# Side-chain edits in a minibinder against a DinB-like protein

The binder covers a surface of a DinB-like domain-containing protein where helices meet loops. Leucines, prolines and aromatic rings give this surface a largely nonpolar character, while histidines and other polar groups offer hydrogen bonds.

Target sequence: MQEMETFLRNFSHVPDDKLTWTPAPTAKSALRVAAHTALYYGRFAQMIRDRKLPMPENLTEWLAQRKAEEVAVTSREEVETIFRKGADEVLAALDSLTPEDVASTLESGQGWSMPMTWLMKLPGWHATLHTGQIDFLQTCWGDEEVYVG

The binder has 80 residues and three helices.

Starting sequence: GAEEMKKSVELAVEILNKILKTETDKDIIAALEIFLAQAEEVLKMLDGGLAETPEFKAKYKENLKAKGKAYMMVVMKDMN

The predicted pose of the binder on its target:
Amino acid sequence: MQEMETFLRNFSHVPDDKLTWTPAPTAKSALRVAAHTALYYGRFAQMIRDRKLPMPENLTEWLAQRKAEEVAVTSREEVETIFRKGADEVLAALDSLTPEDVASTLESGQGWSMPMTWLMKLPGWHATLHTGQIDFLQTCWGDEEVYVG
Amino acid sequence: GAEEMKKSVELAVEILNKILKTETDKDIIAALEIFLAQAEEVLKMLDGGLAETPEFKAKYKENLKAKGKAYMMVVMKDMN
Repeated sequence: MQEMETFLRNFSHVPDDKLTWTPAPTAKSALRVAAHTALYYGRFAQMIRDRKLPMPENLTEWLAQRKAEEVAVTSREEVETIFRKGADEVLAALDSLTPEDVASTLESGQGWSMPMTWLMKLPGWHATLHTGQIDFLQTCWGDEEVYVG
Repeated sequence: GAEEMKKSVELAVEILNKILKTETDKDIIAALEIFLAQAEEVLKMLDGGLAETPEFKAKYKENLKAKGKAYMMVVMKDMN
């Protein structure tokens, strides 16, 4: 929860006219970073809740759908709503884990696995990583303030 | 059967070739190229009627492992 609040606080300082700005054609804007980060909270919650890693049969369709979901998020209000819902789902999924679940390993169905303990840390690490991306973008238009709390 | 395995490998080749065309991460490119090279050999063995041989079964298993590695790397990149 603290990592989400730090992200949202830093994101709130991005000016409206900079939400879609990018430093290069292949870089994500602050809005794209925020949408991505917010959506992945619910996706990590689903992985924890279901004890399953993503197993899409058609990887190109899976990637396209995820991009479509990201670009459909067009406002700060949508970002915050999605993020807070996903965070509640992460907390509920974590609360449902037994000691045996925590000790378990999730399988991808593609021959790869991840310890549940690593998956439990991903939402926080992921939000922290993307907070750094938001901070970097702000330095590109001269905002060097660190919004930690 | 052999025809089902061939269709499965051909579909994976089609999907991962599409990803390779625009991929810029050198480690992902290398994993995709390993899968694709192995898949070419697997398809040749299937066309040669070799599906029941121990040599084919080992190559097919190796190719599935390479597919899984490339697949996982692409999925993990999307998470970032």

All structures and binding outcomes here are predicted by computer rather than measured. Each variant is made from the best design so far and compared with it.

## p.Ile15Val

The edit p.Ile15Val is predicted to be harmless, though it brings no gain. On binder helix 1, valine touches target Asn58 and Leu59 just as isoleucine does, which suggests that the extra methyl group is dispensable. A few contacts shift elsewhere, and the starting design stays.

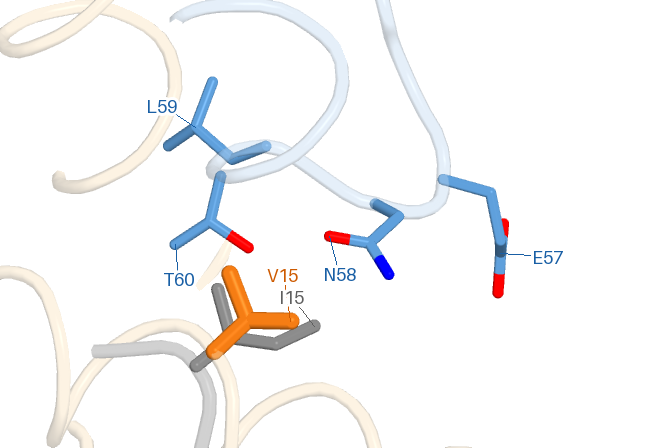
The p.Ile15Val site, with the old side chain in gray, the new one in orange and target Glu57, Asn58, Leu59 and Thr60 in blue. Each close-up shows one of several predicted models, with close polar atoms joined by dashes; the text goes by what most predictions agree on, which may be fewer bonds.

## p.Lys65Tyr + p.Asp78Leu

Together, p.Lys65Tyr + p.Asp78Leu are computed to be strongly unfavorable and are dropped. On binder helix 3, Lys65 has no stable target contact, whereas Asp78 hydrogen-bonds to target Tyr40 and rests against Trp62 and Leu63. Leucine cannot make that bond, a plausible cause. However, the variant cannot be placed reliably on the target, and neither edit is tested alone.

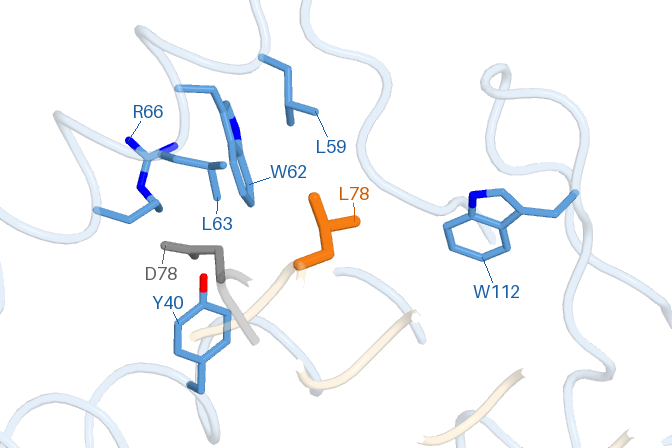
The p.Asp78Leu site with target Tyr40, Trp62 and Leu63.

## p.Lys67Glu

Reversing a charge with p.Lys67Glu is predicted to be harmful, so lysine stays. Neither side chain at this helix 3 position holds a steady contact with the target, leaving the loss unexplained by contacts. Longer-range electrostatics may contribute.

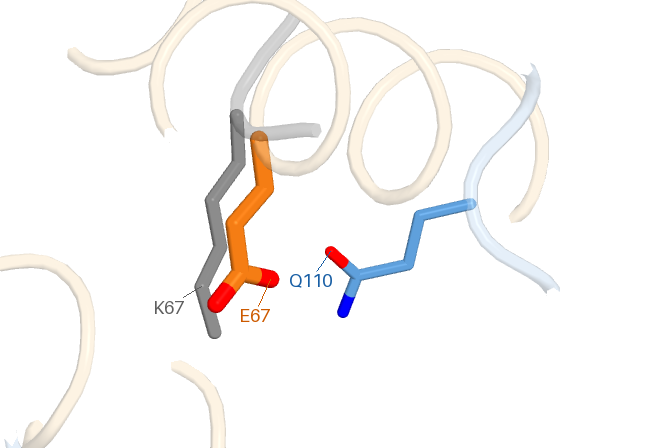
The p.Lys67Glu site with target Gln110.

## p.Val75Met

The edit p.Val75Met is computed to be favorable and is carried forward. Valine on binder helix 3 reaches target Pro54 and Trp62; methionine keeps both and adds Pro56 and Leu59. Its longer, flexible side chain probably fills this nonpolar patch more completely. Nearby, binder Met79 trades target Met47 and Pro54 for Phe44.

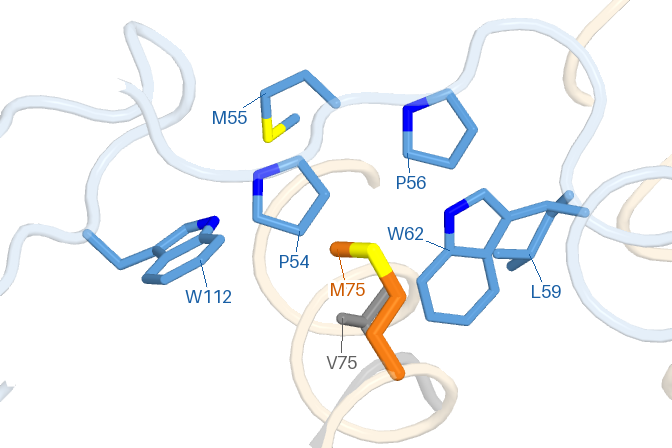
The p.Val75Met site with target Pro54, Pro56, Leu59 and Trp62.

## p.Tyr71Leu

The p.Tyr71Leu variant is predicted to be very harmful and is set aside. In the best design so far, Tyr71 on helix 3 lies against target Leu59 and hydrogen-bonds to the backbone of target Glu57. Leucine keeps the nonpolar contact but loses the bond, and binder Met75 loses touch with target Leu59. Hydrophobicity alone seems insufficient here.

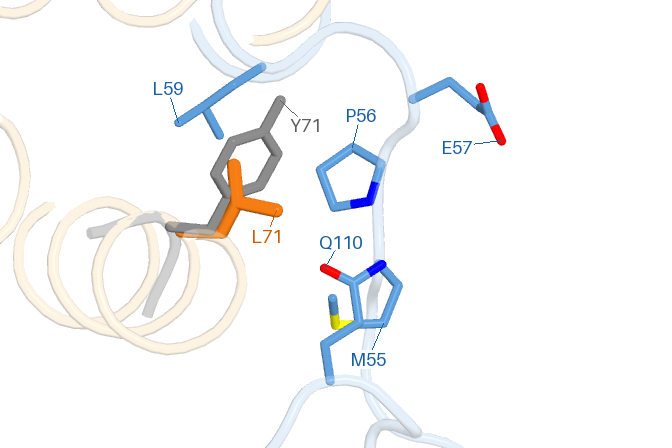
The p.Tyr71Leu site with target Pro56, Glu57 and Leu59.

## p.Met5Lys + p.Leu64Gln

The pair p.Met5Lys + p.Leu64Gln is computed to be neutral and is not kept. Binder position 5, on helix 1, has no lasting target contact, and position 64, on helix 3, only grazes target Gln110 before and after. Such peripheral sites apparently accept polar side chains.

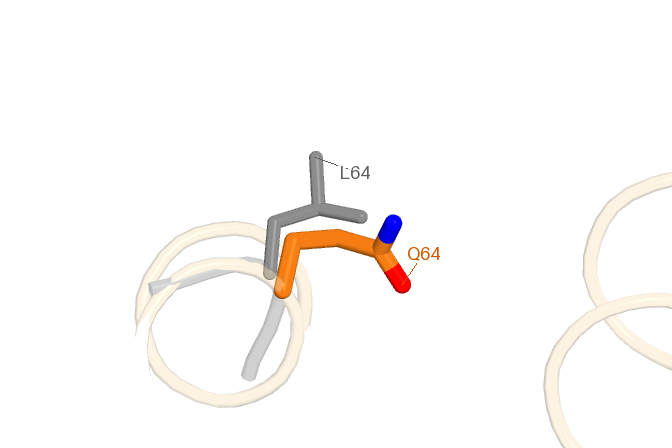
The p.Leu64Gln site, with no target residue near enough to draw.

## p.Tyr71Arg + p.Met75Leu

The combination p.Tyr71Arg + p.Met75Leu is computed to be highly unfavorable and is discarded. Binder Arg71 hydrogen-bonds to target Gln110 and the backbone of Pro56, giving up tyrosine's contacts with Glu57 and Leu59. Binder Leu75 retains target Pro56, Leu59 and Trp62 but misses Pro54. The new bonds apparently fail to repay these losses, although the cost cannot be divided between the edits.

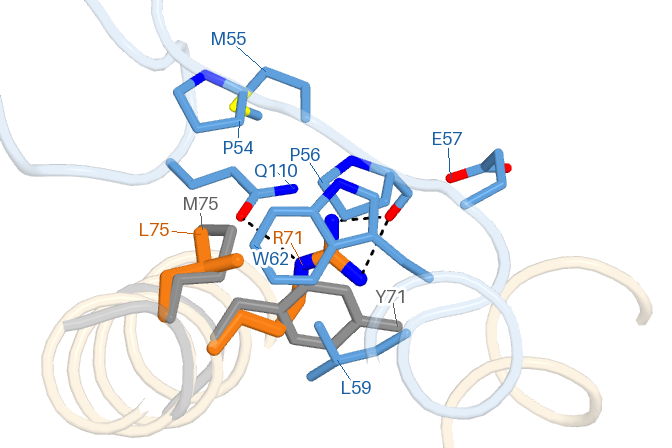
The p.Tyr71Arg + p.Met75Leu sites with target Pro54, Pro56, Glu57, Leu59 and Gln110.

## p.Ala31Glu + p.Met75Val

Introducing p.Ala31Glu + p.Met75Val is predicted to be harmful, and neither edit stays. Position 31, on binder helix 2, has no consistent target contact in either form. Binder Val75 keeps only target Trp62, losing Pro54, Pro56 and Leu59. Since this reverses an edit that is favorable on its own, the shorter side chain is the likely cause.

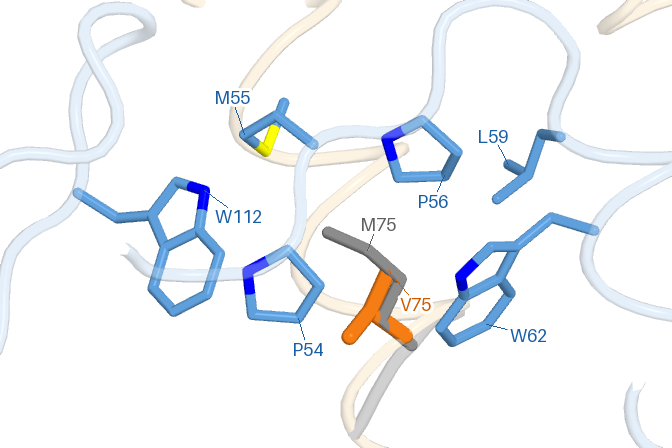
The p.Met75Val site with target Pro54, Pro56, Leu59 and Trp62.

## p.Met75Arg + p.Asp78Leu

The edits p.Met75Arg + p.Asp78Leu are predicted to be severely harmful and are dropped. No dependable bound arrangement emerges, so only the old contacts offer clues. Arginine would bring a charge into the nonpolar patch that binder Met75 occupies, and leucine would remove the hydrogen bond to target Tyr40. Either could be costly.

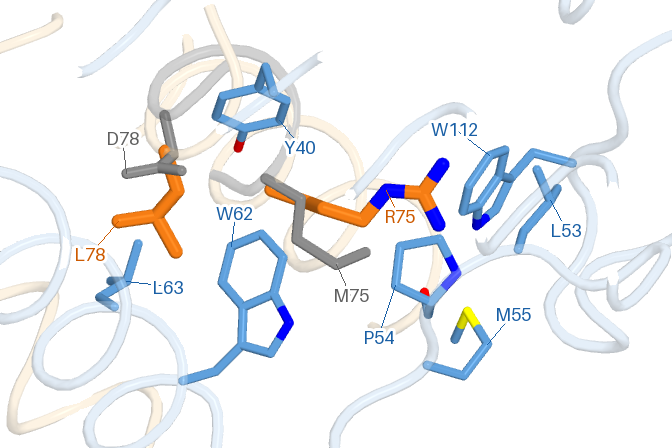
The p.Met75Arg + p.Asp78Leu variant laid onto the earlier design's pose, with target Tyr40, Pro54, Trp62 and Leu63.

## p.Lys65Ile

The edit p.Lys65Ile is predicted to be harmless but is not adopted. Lysine on binder helix 3 brushes target Gln110, and isoleucine brushes Gln110 and Gly111, probably too lightly for a nonpolar group to pay off. Binder Met79 gains target Leu122 without evident benefit.

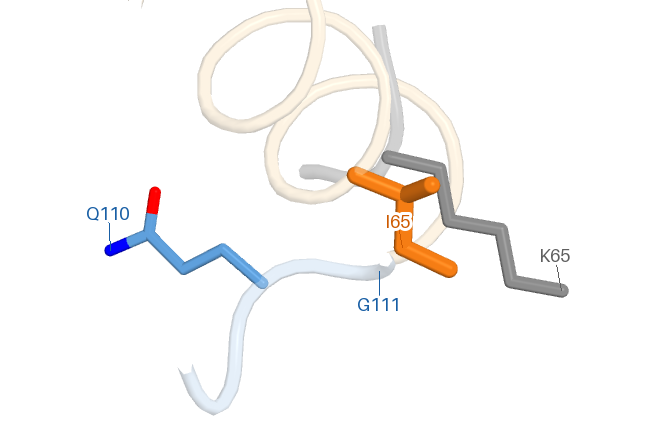
The p.Lys65Ile site with target Gln110 and Gly111.

## p.Gly68Arg

Adding a side chain with p.Gly68Arg is computed to be unfavorable, so glycine remains. Gly68, on binder helix 3, scarcely meets target Gln110 and Trp112, while arginine settles against Met55 and Gln110. The added contact does not explain the loss; one possibility is the cost of partly shielding a charge from water.

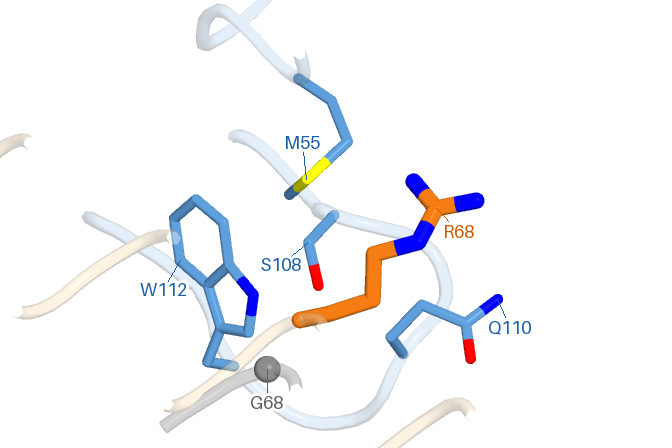
The p.Gly68Arg site with target Met55, Gln110 and Trp112.

## p.Gly68Tyr

At the same position, p.Gly68Tyr is predicted to be harmless, with no advantage that would displace glycine. Tyrosine meets target Met55 and Gln110, as arginine does. A large side chain therefore seems to fit, which points to arginine's charge or flexibility as its drawback.

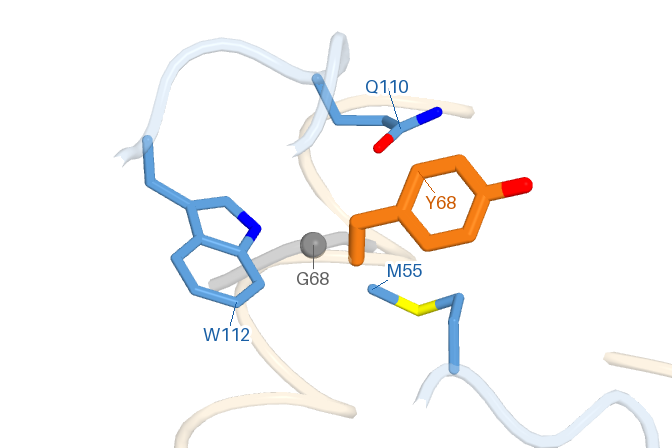
The p.Gly68Tyr site with target Met55, Gln110 and Trp112.

## p.Asn80Gly

Trimming the binder's C-terminal residue with p.Asn80Gly is computed to be neutral, and asparagine stays. It only skims target His36, Leu129, His130 and Gln133, and glycine still skims both histidines. This side chain appears to contribute little.

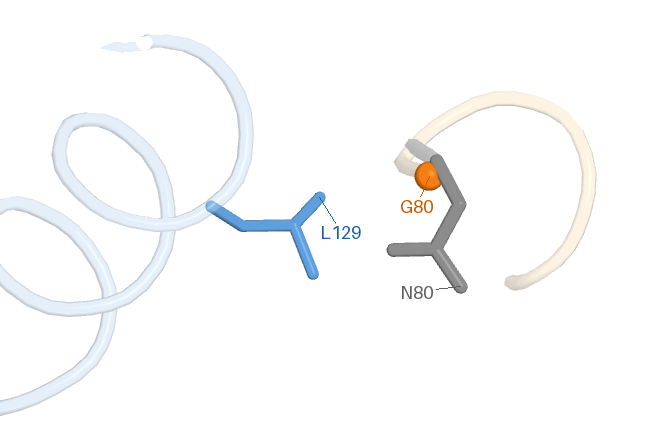
The p.Asn80Gly site with target Leu129.

## p.Met75Tyr

The edit p.Met75Tyr is computed to be strongly unfavorable and is rejected. Tyrosine keeps target Pro54 and Trp62 but exchanges Pro56 and Leu59 for Tyr40 and Met47. Binder Tyr71 picks up target Pro56, while binder Asp78 loses target Trp62. The rigid ring probably cannot follow the surface as methionine does, and it may crowd its neighbors.

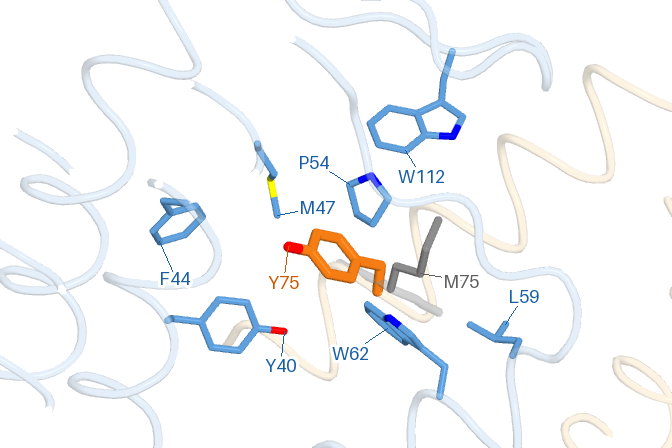
The p.Met75Tyr site with target Tyr40, Met47, Pro54 and Trp62.

## p.Ile15Val

Made now in the design carrying Met75, p.Ile15Val is predicted to be helpful and is carried forward. Valine preserves isoleucine's contacts with target Asn58 and Leu59 and adds Thr60, perhaps because helix 1 can settle closer. The same edit is neutral in the starting design, so its value seems to depend on the surrounding sequence.

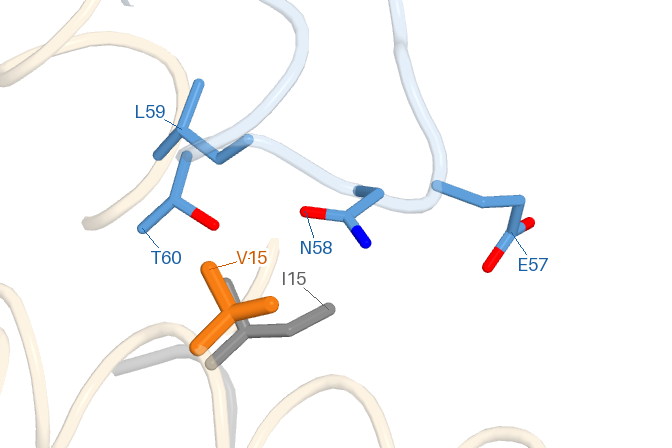
The p.Ile15Val site with target Asn58, Leu59 and Thr60.

## p.Glu33Asn

Removing a charge with p.Glu33Asn is predicted to be harmless, leaving the best design so far unchanged. Neither residue at this position on binder helix 2 engages the target steadily, consistent with the lack of effect.

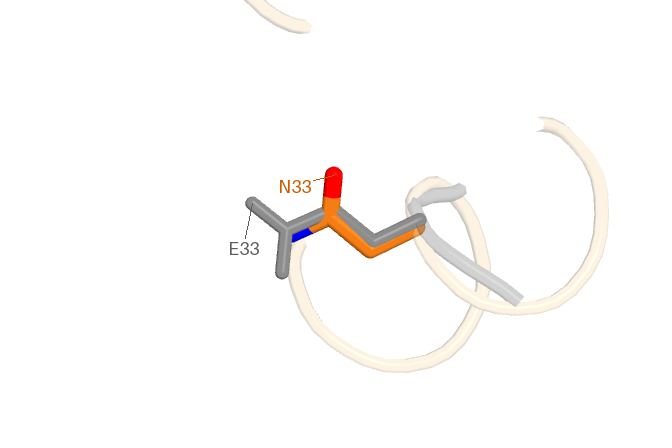
The p.Glu33Asn site, with no target residue near enough to draw.

## p.Val15Pro + p.Asp78Arg

Jointly, p.Val15Pro + p.Asp78Arg are predicted to be very harmful and are discarded. Binder Pro15 keeps target Asn58 and Thr60 but loses Leu59. Binder Arg78 retains only target Leu63, losing Trp62 and the hydrogen bond to Tyr40. Among other shifts, binder Val74 parts from target Leu63. Proline may distort helix 1, and arginine may suit aspartate's site poorly in length and charge, but their effects cannot be separated.

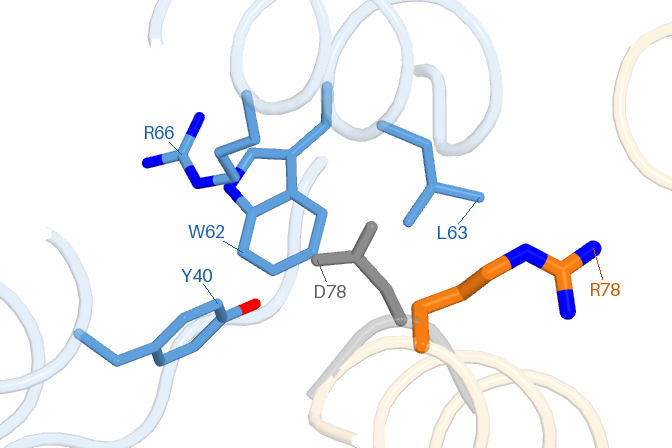
The p.Asp78Arg site with target Tyr40, Trp62, Leu63 and Arg66.

## p.Leu32Ile + p.Glu40Pro

The pair p.Leu32Ile + p.Glu40Pro is computed to be favorable and is kept. Both positions lie on binder helix 2, without stable target contacts before or after. On helix 1, binder Ser8 gains a hydrogen bond to target Glu57, and binder Val15 loses target Asn58. A small adjustment of the helical bundle could be responsible, but neither edit can be credited alone.

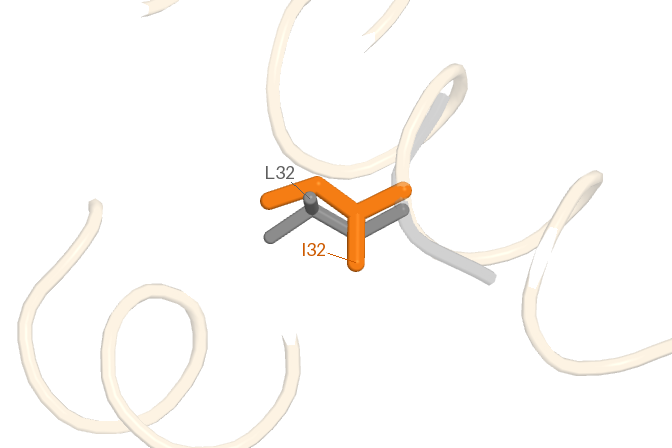
The p.Leu32Ile site, with no target residue near enough to draw.

## The resulting design and what the target wants

The best design overall carries p.Ile15Val + p.Leu32Ile + p.Glu40Pro + p.Val75Met, and its predicted binding is far better than that of the start.

Final sequence: GAEEMKKSVELAVEVLNKILKTETDKDIIAAIEIFLAQAPEVLKMLDGGLAETPEFKAKYKENLKAKGKAYMMVMMKDMN

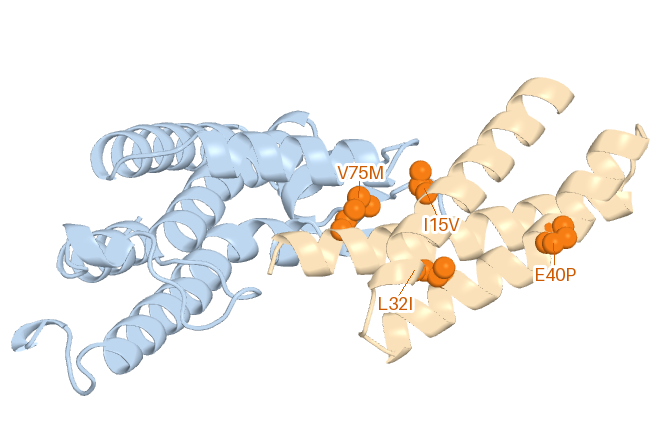
The final complex, with the target in pale blue, the binder in pale orange and side chains that differ from the start as orange spheres.

Binder helix 3 carries most of the modelled interface. The predictions favor a flexible, nonpolar methionine at position 75, against target Pro54, Pro56, Leu59, Trp62 and Trp112, and a tyrosine at 71 that combines packing with a bond to the target backbone. They also appear to favor Asp78 opposite target Tyr40, although it is only ever replaced alongside another edit. Binder Met72, Val74 and Met79, all unedited, add nonpolar contacts, and the Met79 backbone bonds to target His36 and His126. Binder Lys67 forms a salt bridge with target Glu57 in the final complex, which may explain why glutamate is disfavored there.

On helix 1, the predictions favor a compact valine at 15 once Met75 is present. With binder Ser8, Leu11, Lys18 and Ile19, it covers the target stretch from Glu57 to Leu63. Away from the interface, binder Ile32 and Pro40 are favored as a pair.

The predictions argue against valine or tyrosine at binder position 75, leucine at 71, arginine at 68 and glutamate at 67, and they advise caution in replacing Asp78.